Side-chain changes in a nanobody designed against a DUF3892 protein

The target is a DUF3892 domain-containing protein from Blastochloris viridis, and the sequence used may represent a single domain of it. The nanobody is modelled against a site formed by a helix, the loop that follows it, nearby strands and the amino terminus. All effects and structures described here are predictions, and none rests on a binding measurement.

Target sequence: MAEYQVTHIRLSNGTTHQHITQLAIGGQWYTRQQVVDFIRSGHSFYTQVYGGSKTYLKVVDATPPYVQTFANNTPTDNLLSLPKAA

Starting nanobody: EVQLAESGGGLVEPGGSLRLSCAASGRGLNFLSLGWGRQAPGKQRELVATIRDDGSTKYVDSVKGRFTISRDNAKNTVYLQMNSLKPEDTAVYYCNAIAVDSRGRLLSSWGQGTQVTVSS

Computed backbone of the complex, before any changes:
Amino acid sequence: MAEYQVTHIRLSNGTTHQHITQLAIGGQWYTRQQVVDFIRSGHSFYTQVYGGSKTYLKVVDATPPYVQTFANNTPTDNLLSLPKAA
Amino acid sequence: EVQLAESGGGLVEPGGSLRLSCAASGRGLNFLSLGWGRQAPGKQRELVATIRDDGSTKYVDSVKGRFTISRDNAKNTVYLQMNSLKPEDTAVYYCNAIAVDSRGRLLSSWGQGTQVTVSS
Repeated sequence: MAEYQVTHIRLSNGTTHQHITQLAIGGQWYTRQQVVDFIRSGHSFYTQVYGGSKTYLKVVDATPPYVQTFANNTPTDNLLSLPKAA
Repeated sequence: EVQLAESGGGLVEPGGSLRLSCAASGRGLNFLSLGWGRQAPGKQRELVATIRDDGSTKYVDSVKGRFTISRDNAKNTVYLQMNSLKPEDTAVYYCNAIAVDSRGRLLSSWGQGTQVTVSS
């Protein structure tokens, strides 16, 4: 199964995971809902700093749903630490 | 580009059955997963069933045991067998395809939808 790296994020008016509106994968931008649908369809997404370990995204069931990285079932801020695009 | 052709919707009584079909096509695409979402009036569209190219399936809890997704890889066609239908299943059902192109980019596409109405 292929795994896909998230490299950049876009945020709305805020600084939390709920404010991530788009995610960059392979030079393409995807909406939060597209990535939620990808994960729910069984595809894996991760963040990785250079030379580091992969940290995988999960869907957080909220209204609307959003994504966050987790390690050992503990949420992490790795996704929010990615470079942010306008 | 992904092209999706849906069929099989209709009006059915509670307890009845319907079978949805969706043929997916696109030049140079590897279809990673096919699926079905639905949107009831006033609600957001939700994925209800997906099937990956390795045959593994996922369902939302509300349809488990009643809906069965299957695919014909030779035809890139996905089917949704819907049994024991309930009024709560009334929605427009949309085919979904997730594909990768020759450059490794993910593509996501939704069909035009087919109406399923469950009513006495």

Numbering is sequential along each chain and follows no antibody scheme. The starting binder meets the target through its three complementarity-determining regions (CDR1 to CDR3) and framework residue Leu47. Every change is made in the binder, and each candidate is built on the running best and compared with it.

1. The first candidate changes leucine 32 to isoleucine in CDR1 and aspartate 54 to glycine in CDR2. Leu32 rests against target His43, while Asp54 only grazes target Met1. Computed binding goes up, and both changes enter the running best. Ile32 still meets target His43, Gly54 has no persistent partner, and binder Ile98 loses its contact with that histidine. These contacts do not explain the gain.

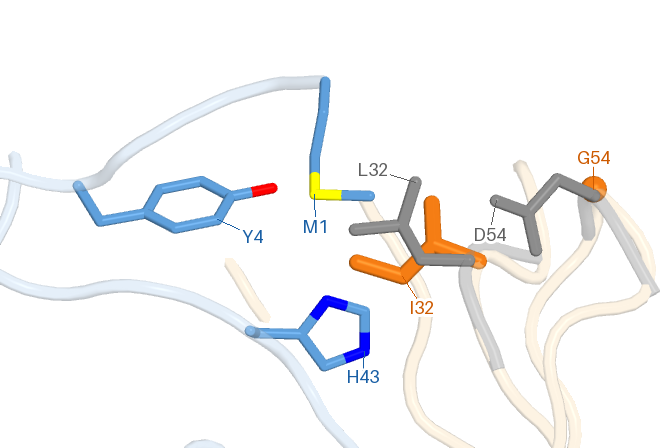
Leucine 32 to isoleucine and aspartate 54 to glycine, with old side chains gray, new ones orange, and target Met1, Tyr4 and His43 blue. Here and below, any dashes link polar atoms that lie close in one sampled model; the text follows the consensus of the predictions, so the two can differ.

2. Within CDR3, this candidate changes leucine 106 to tyrosine and serine 108 to lysine. Leu106 sits in an aromatic cluster of target Tyr4, Tyr30, Phe38 and Phe45 and makes a backbone hydrogen bond to Tyr30; Ser108 also touches target Phe38. The candidate is a far poorer predicted binder and is discarded. It cannot be placed reliably on the target, perhaps because the larger side chains crowd the cluster.

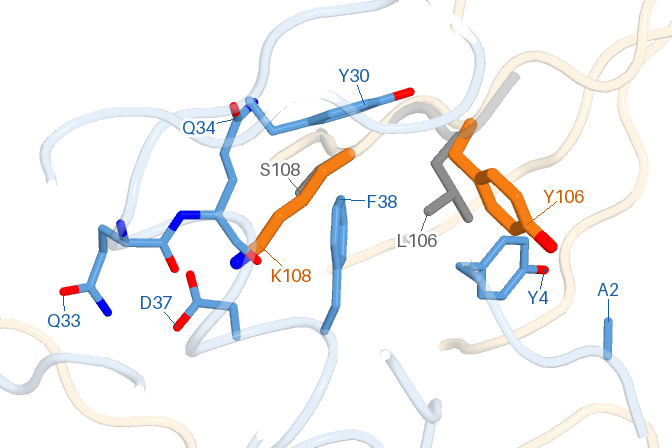
Leucine 106 to tyrosine and serine 108 to lysine, overlaid on the earlier pose, with target Tyr4, Tyr30 and Phe38.

3. Serine 33 to alanine, in CDR1, is paired with serine 108 to arginine. Ser33 hydrogen-bonds to target His43, and Ser108 lies against target Phe38. Predicted binding is much weaker, so neither change is kept. No dependable arrangement emerges. Alanine lacks serine's hydrogen-bonding hydroxyl and arginine adds bulk and charge, and either could contribute.

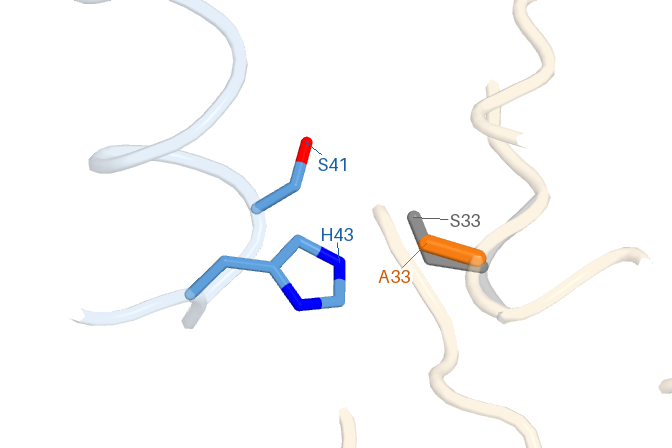
Serine 33 to alanine, overlaid on the earlier pose, with target Ser41 and His43.

4. The next changes are lysine 58 to arginine in CDR2 and asparagine 96 to threonine in CDR3. Lys58 touches target Gly42, and Asn96 brushes target Ser41. This candidate outperforms the running best in silico and replaces it. Arg58 keeps the glycine contact and hydrogen-bonds to the backbone of target Ile39, Thr96 makes no lasting contact, and binder Ser108 gains a hydrogen bond to target Gln34. Arginine's guanidinium group plausibly suits the exposed carbonyls at the end of a helix, although its effect is not separated from that of Thr96.

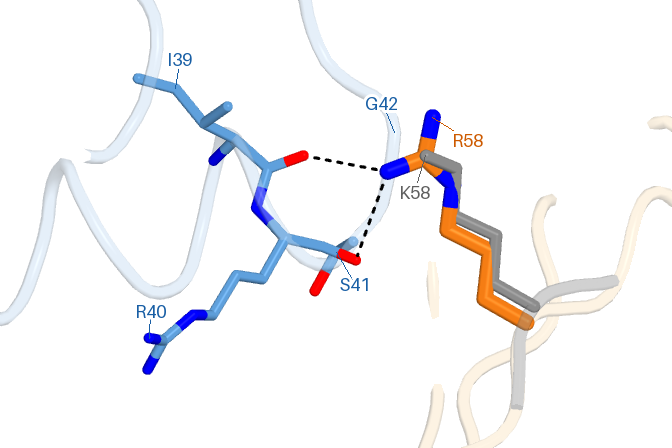
Lysine 58 to arginine, with target Ile39, Arg40, Ser41 and Gly42.

5. Threonine 50 to glutamine, in CDR2, accompanies leucine 106 to methionine. Thr50 leans on target Ser41, and Leu106 occupies the target's aromatic cluster. Computed binding goes down sharply, and the running best stands. The binder's placement is uncertain. Both changes trade a branched side chain for a longer, more flexible one, which may fit these surfaces less well.

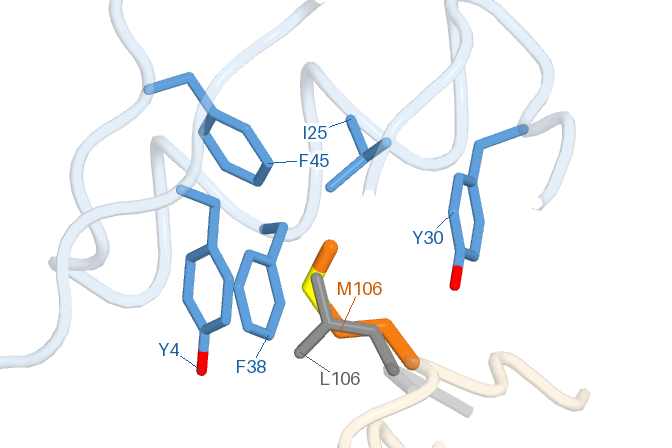
Leucine 106 to methionine, with target Tyr4, Tyr30, Phe38 and Phe45.

6. This candidate carries arginine 52 to glycine in CDR2 and isoleucine 98 to leucine in CDR3. Arg52 lies along target Met1, Gly42 and His43 and hydrogen-bonds to the Gly42 backbone, while Ile98 touches target Phe38. The pair is predicted to be very harmful and is dropped. With no trustworthy model of the complex, removal of the arginine side chain is a plausible cause, but leucine's different branching may also matter.

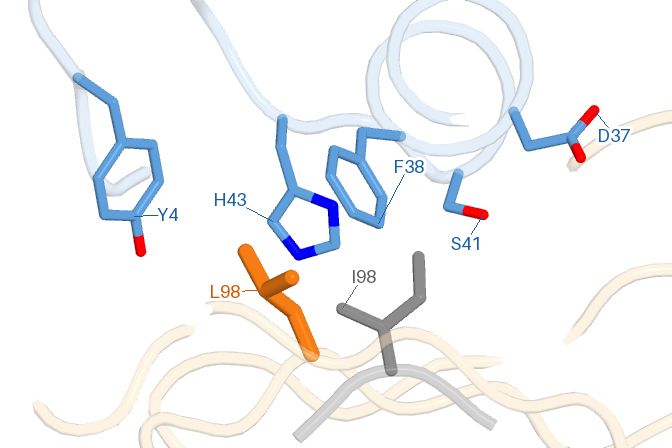
Isoleucine 98 to leucine, with target Phe38, Ser41 and His43.

7. Arginine 58 to glutamine is combined with valine 100 to tryptophan. Arg58 engages target Gly42 and the Ile39 backbone, whereas Val100, in CDR3, only just reaches target Tyr4. The result is a much poorer predicted binder, which is set aside. Its orientation is unresolved. Glutamine may fall short of the target backbone, or the bulky indole may lack room.

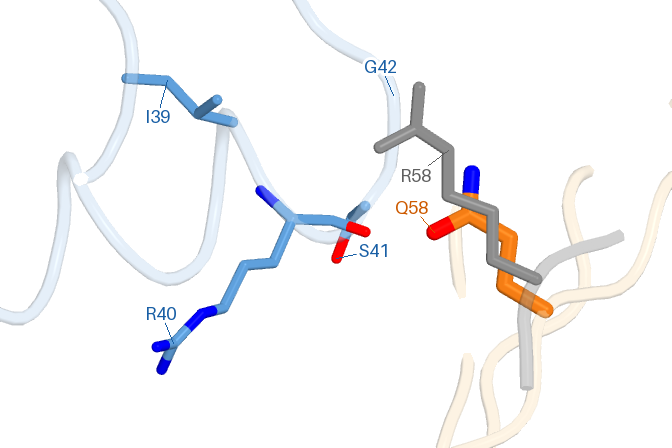
Arginine 58 to glutamine, with target Ile39 through Gly42.

8. Here the changes are threonine 50 to alanine and leucine 106 to methionine, at residues that meet target Ser41 and the aromatic cluster, respectively. The candidate underperforms heavily in silico and is not retained. Both new residues preserve the old contacts, yet binder Leu47 parts from target Asp37, and Arg58 loses its hydrogen bond to target Ile39. This suggests that a side chain can keep its own neighbours while shifting the interface elsewhere.

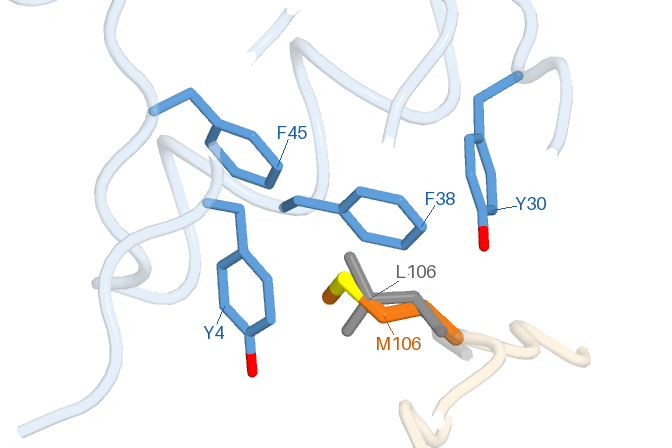
Leucine 106 to methionine, among target Tyr4, Tyr30, Phe38 and Phe45.

9. Isoleucine 98 to tyrosine comes with leucine 106 to aspartate. Both original residues touch target Phe38, and Leu106 also meets the rest of the cluster. Predicted binding is far weaker, leaving the running best in place. No reliable geometry is found. Burying a carboxylate among aromatic rings is generally costly because it must shed water, and tyrosine may be too large for position 98.

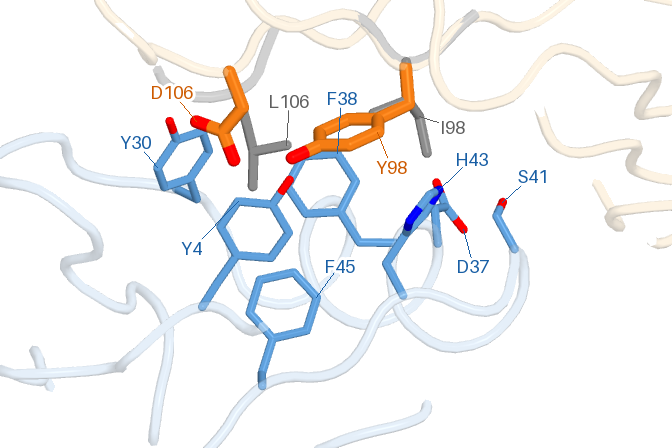
Isoleucine 98 to tyrosine and leucine 106 to aspartate, overlaid on the earlier pose, with target Tyr30, Phe38 and Phe45.

10. Adjacent CDR3 residues change, arginine 105 to tyrosine and leucine 106 to alanine. Arg105 rests on target Gln28, in a strand, and Leu106 reaches into the cluster. Computed binding drops steeply, and the pair is rejected. The new contacts cannot be assigned, but alanine would probably leave much of leucine's space among the rings empty.

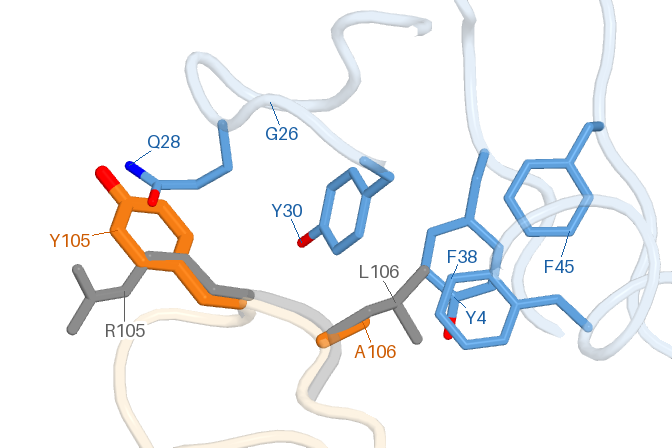
Arginine 105 to tyrosine and leucine 106 to alanine, overlaid on the earlier pose, with target Gln28, Tyr30 and Phe38.

11. This candidate changes serine 33 to histidine and isoleucine 98 to phenylalanine. The serine hydrogen-bonds to target His43, and the isoleucine adjoins target Phe38. Together the changes are predicted to be severely harmful, and neither is carried forward. The complex is poorly defined, possibly because rings do not fit where smaller side chains already reach the target.

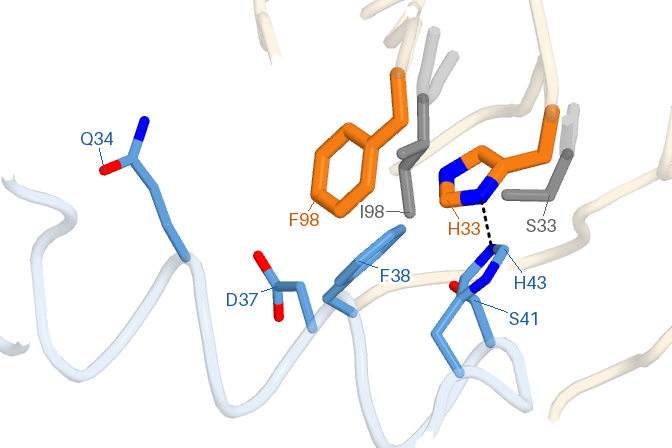
Serine 33 to histidine and isoleucine 98 to phenylalanine, with target Phe38, Ser41 and His43.

12. Arginine 52 to serine is tried with isoleucine 98 to histidine. Arg52 spans target Met1, Gly42 and His43, and Ile98 contacts target Phe38. This is a far poorer predicted binder, and the running best holds. His98 still meets the phenylalanine, but Ser52 merely skims target Met1. Also lost are the Leu47 contact with target Asp37 and the hydrogen bonds from Arg58 and Ser108 to target Ile39 and Gln34. Serine seems too short to reach the target loop, though the more polar His98 may share responsibility.

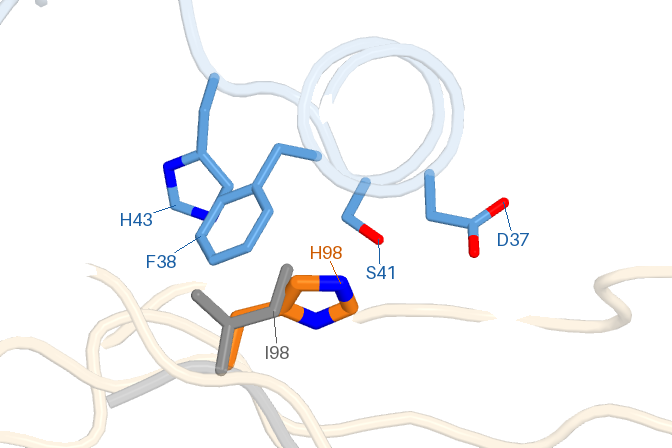
Isoleucine 98 to histidine, with target Asp37, Phe38, Ser41 and His43.

13. The changes are arginine 105 to histidine and leucine 106 to phenylalanine, where the old residues touch target Gln28 and the aromatic cluster. Computed binding goes down by a wide margin, so both are abandoned. The new residues keep the same partners, but binder Ser108 separates from target Gln34 and Phe38, and Leu47 from target Asp37. One reading is that a rigid ring at position 106 holds the binder away from the helix.

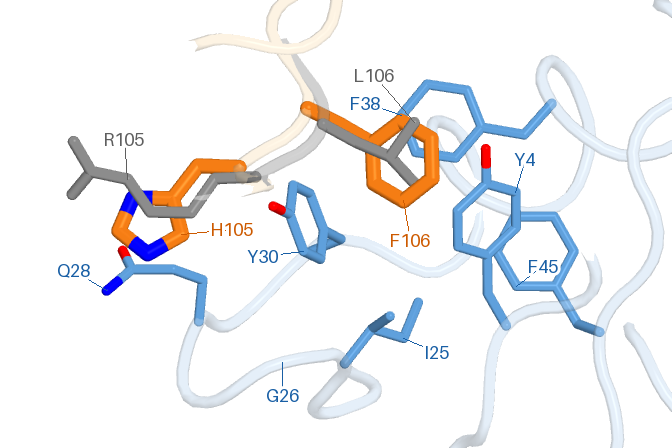
Arginine 105 to histidine and leucine 106 to phenylalanine, with target Gln28, Tyr30, Phe38 and Phe45.

14. Arginine 52 to phenylalanine is joined by isoleucine 98 to proline. Arg52 lies across target Met1 and His43 and bonds to the Gly42 backbone; Ile98 meets target Phe38. The candidate greatly underperforms in silico and is discarded. Its position on the target is undetermined. Phenylalanine cannot donate arginine's hydrogen bond, and proline may distort the base of CDR3.

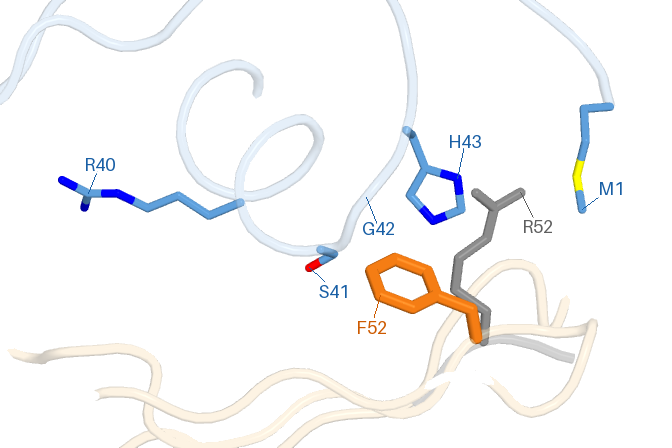
Arginine 52 to phenylalanine, overlaid on the earlier pose, with target Met1, Gly42 and His43.

15. This candidate combines serine 33 to alanine with arginine 58 to lysine, the starting residue there. Ser33 hydrogen-bonds to target His43, and Arg58 to the backbone of target Ile39. Predicted binding is much weaker, and the running best is unchanged. No credible placement results. Because earlier designs form a defined complex with Lys58, suspicion falls on the missing serine hydroxyl, although that change is not tested alone.

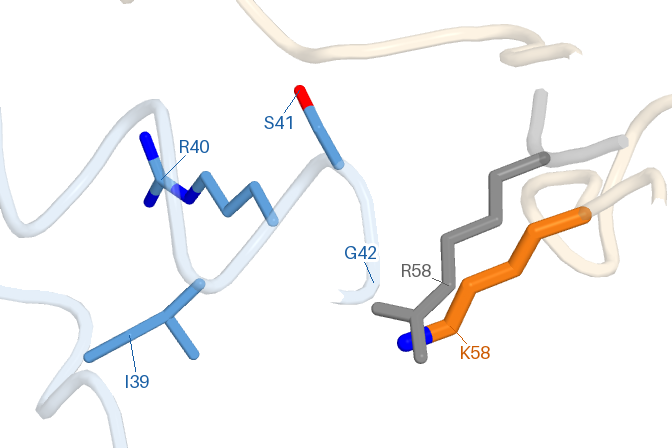
Arginine 58 to lysine, with target Ile39 through Gly42.

16. Arginine 105 to tyrosine is now paired with leucine 106 to tyrosine, replacing residues that lie against target Gln28 and the aromatic cluster. The combination is predicted to be highly harmful and is not kept. The model offers no firm arrangement. As with phenylalanine, a flat ring may substitute poorly for leucine's compact shape, and Tyr105 could add to the loss.

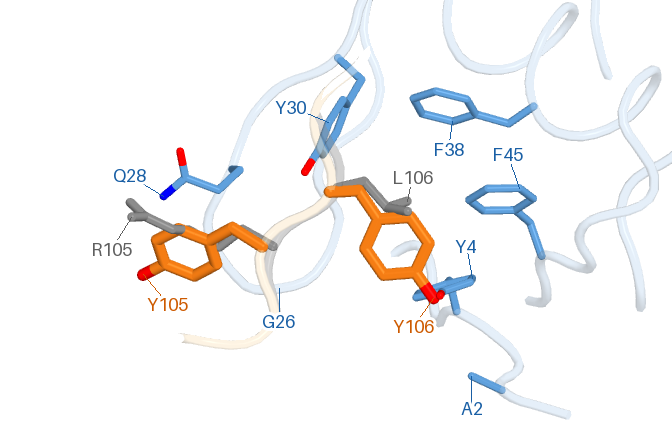
Arginine 105 to tyrosine and leucine 106 to tyrosine, overlaid on the earlier pose, with target Tyr4, Gln28, Tyr30 and Phe38.

17. This candidate changes arginine 105 to glycine and serine 108 to arginine. Arg105 touches target Gln28, while Ser108 hydrogen-bonds to target Gln34 and contacts Phe38. Computed binding goes down, and the running best remains. Arg108 forms a salt bridge with target Asp37 and a hydrogen bond to target Ser41, but Gly105 only brushes target Gln28 and Tyr30. Binder Leu47 and Leu106 lose contact with target Asp37 and Phe45, respectively. The new polar bonds apparently do not repay the lost packing.

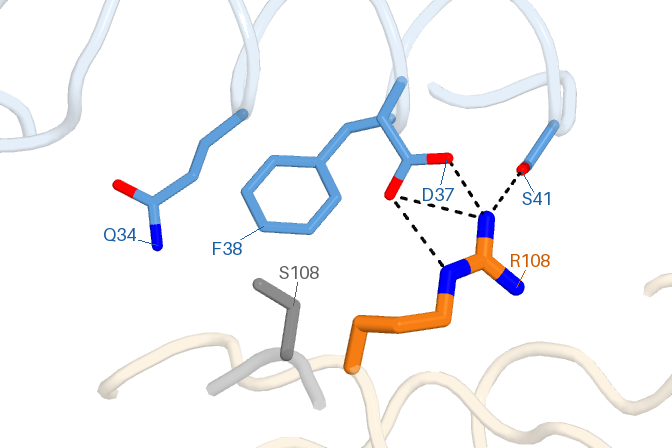
Serine 108 to arginine, with target Gln34, Asp37, Phe38 and Ser41.

18. Serine 33 to tyrosine accompanies isoleucine 98 to phenylalanine. Ser33 bonds to target His43, and Ile98 sits beside target Phe38. A much poorer predicted binder results, and it is set aside. Its contacts cannot be read with confidence. Tyrosine retains a hydroxyl but holds it much farther from the backbone, and either ring may crowd the interface.

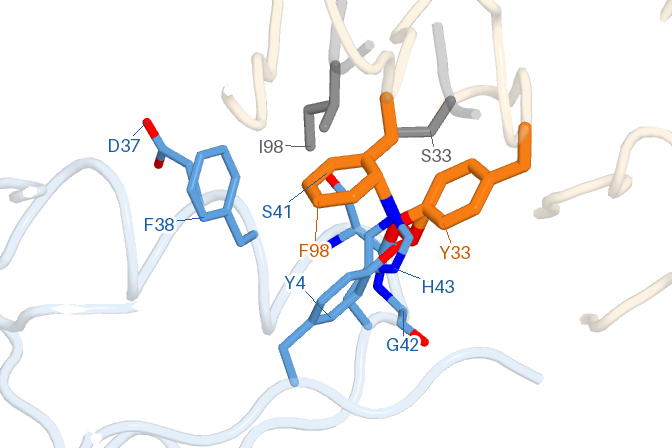
Serine 33 to tyrosine and isoleucine 98 to phenylalanine, with target Phe38, Ser41 and His43.

19. In CDR2, threonine 50 to serine is combined with arginine 58 to tyrosine. Thr50 touches target Ser41, and Arg58 engages target Gly42 and the Ile39 backbone. The pair is predicted to be harmless, leaving computed binding about the same, and the running best is retained. Ser50 keeps its contact with target Ser41 and adds a hydrogen bond, binder Arg52 now touches that serine too, and Tyr58 lies against target Arg40. These gains may offset the lost hydrogen bonds from position 58 to target Ile39 and from Ser108 to target Gln34.

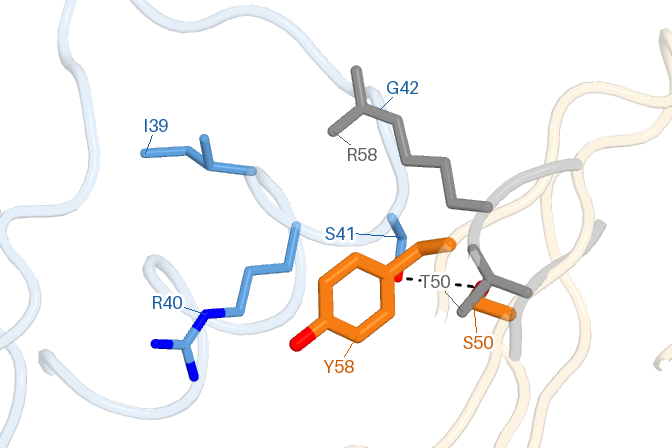
Threonine 50 to serine and arginine 58 to tyrosine, with target Ile39 through Gly42.

The overall best is candidate 4, which carries leucine 32 to isoleucine, aspartate 54 to glycine, lysine 58 to arginine and asparagine 96 to threonine. It is a far better predicted binder than the starting nanobody, although its interface is modelled with only moderate confidence.

Final sequence: EVQLAESGGGLVEPGGSLRLSCAASGRGLNFISLGWGRQAPGKQRELVATIRDGGSTRYVDSVKGRFTISRDNAKNTVYLQMNSLKPEDTAVYYCTAIAVDSRGRLLSSWGQGTQVTVSS

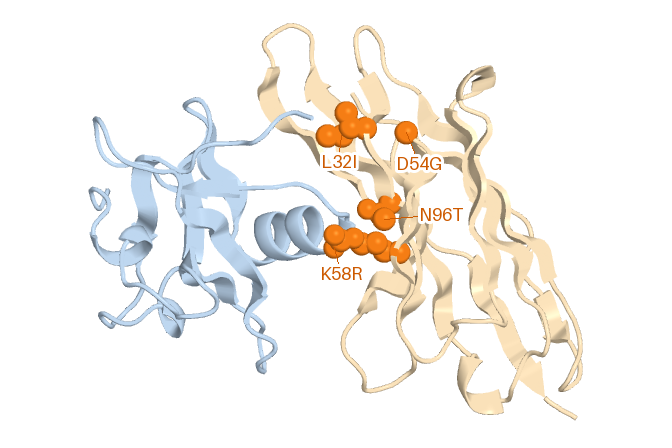
The whole final complex, with the target pale blue, the binder pale orange and the side chains that differ from the start as orange spheres.

Because the changes come in pairs, preferences at single positions remain inferences. Against the target's aromatic cluster, the predictions favor branched aliphatic side chains, with binder Leu106 among the rings and Ile98 beside target Phe38. At the target loop, they favor a small hydroxyl side chain, binder Ser33, bonding to target His43, with Ile32 alongside, and a long donor, Arg52, reaching the backbone of target Gly42. Along the helix, binder Ser108 meets target Gln34 and Leu47 meets target Asp37, while Arg105 covers target Gln28 on the neighbouring strand. Positions 50 and 58 allow some latitude, since serine with tyrosine does about as well in silico as threonine with arginine.

The predictions argue against replacing binder Ser33, Arg52, Ile98 or Leu106, as every candidate that does so shows much weaker computed binding, even when the substitute looks conservative. They also disfavor a long, positively charged side chain at position 108. What they favor is a binder that keeps these central residues and adjusts the positions around them.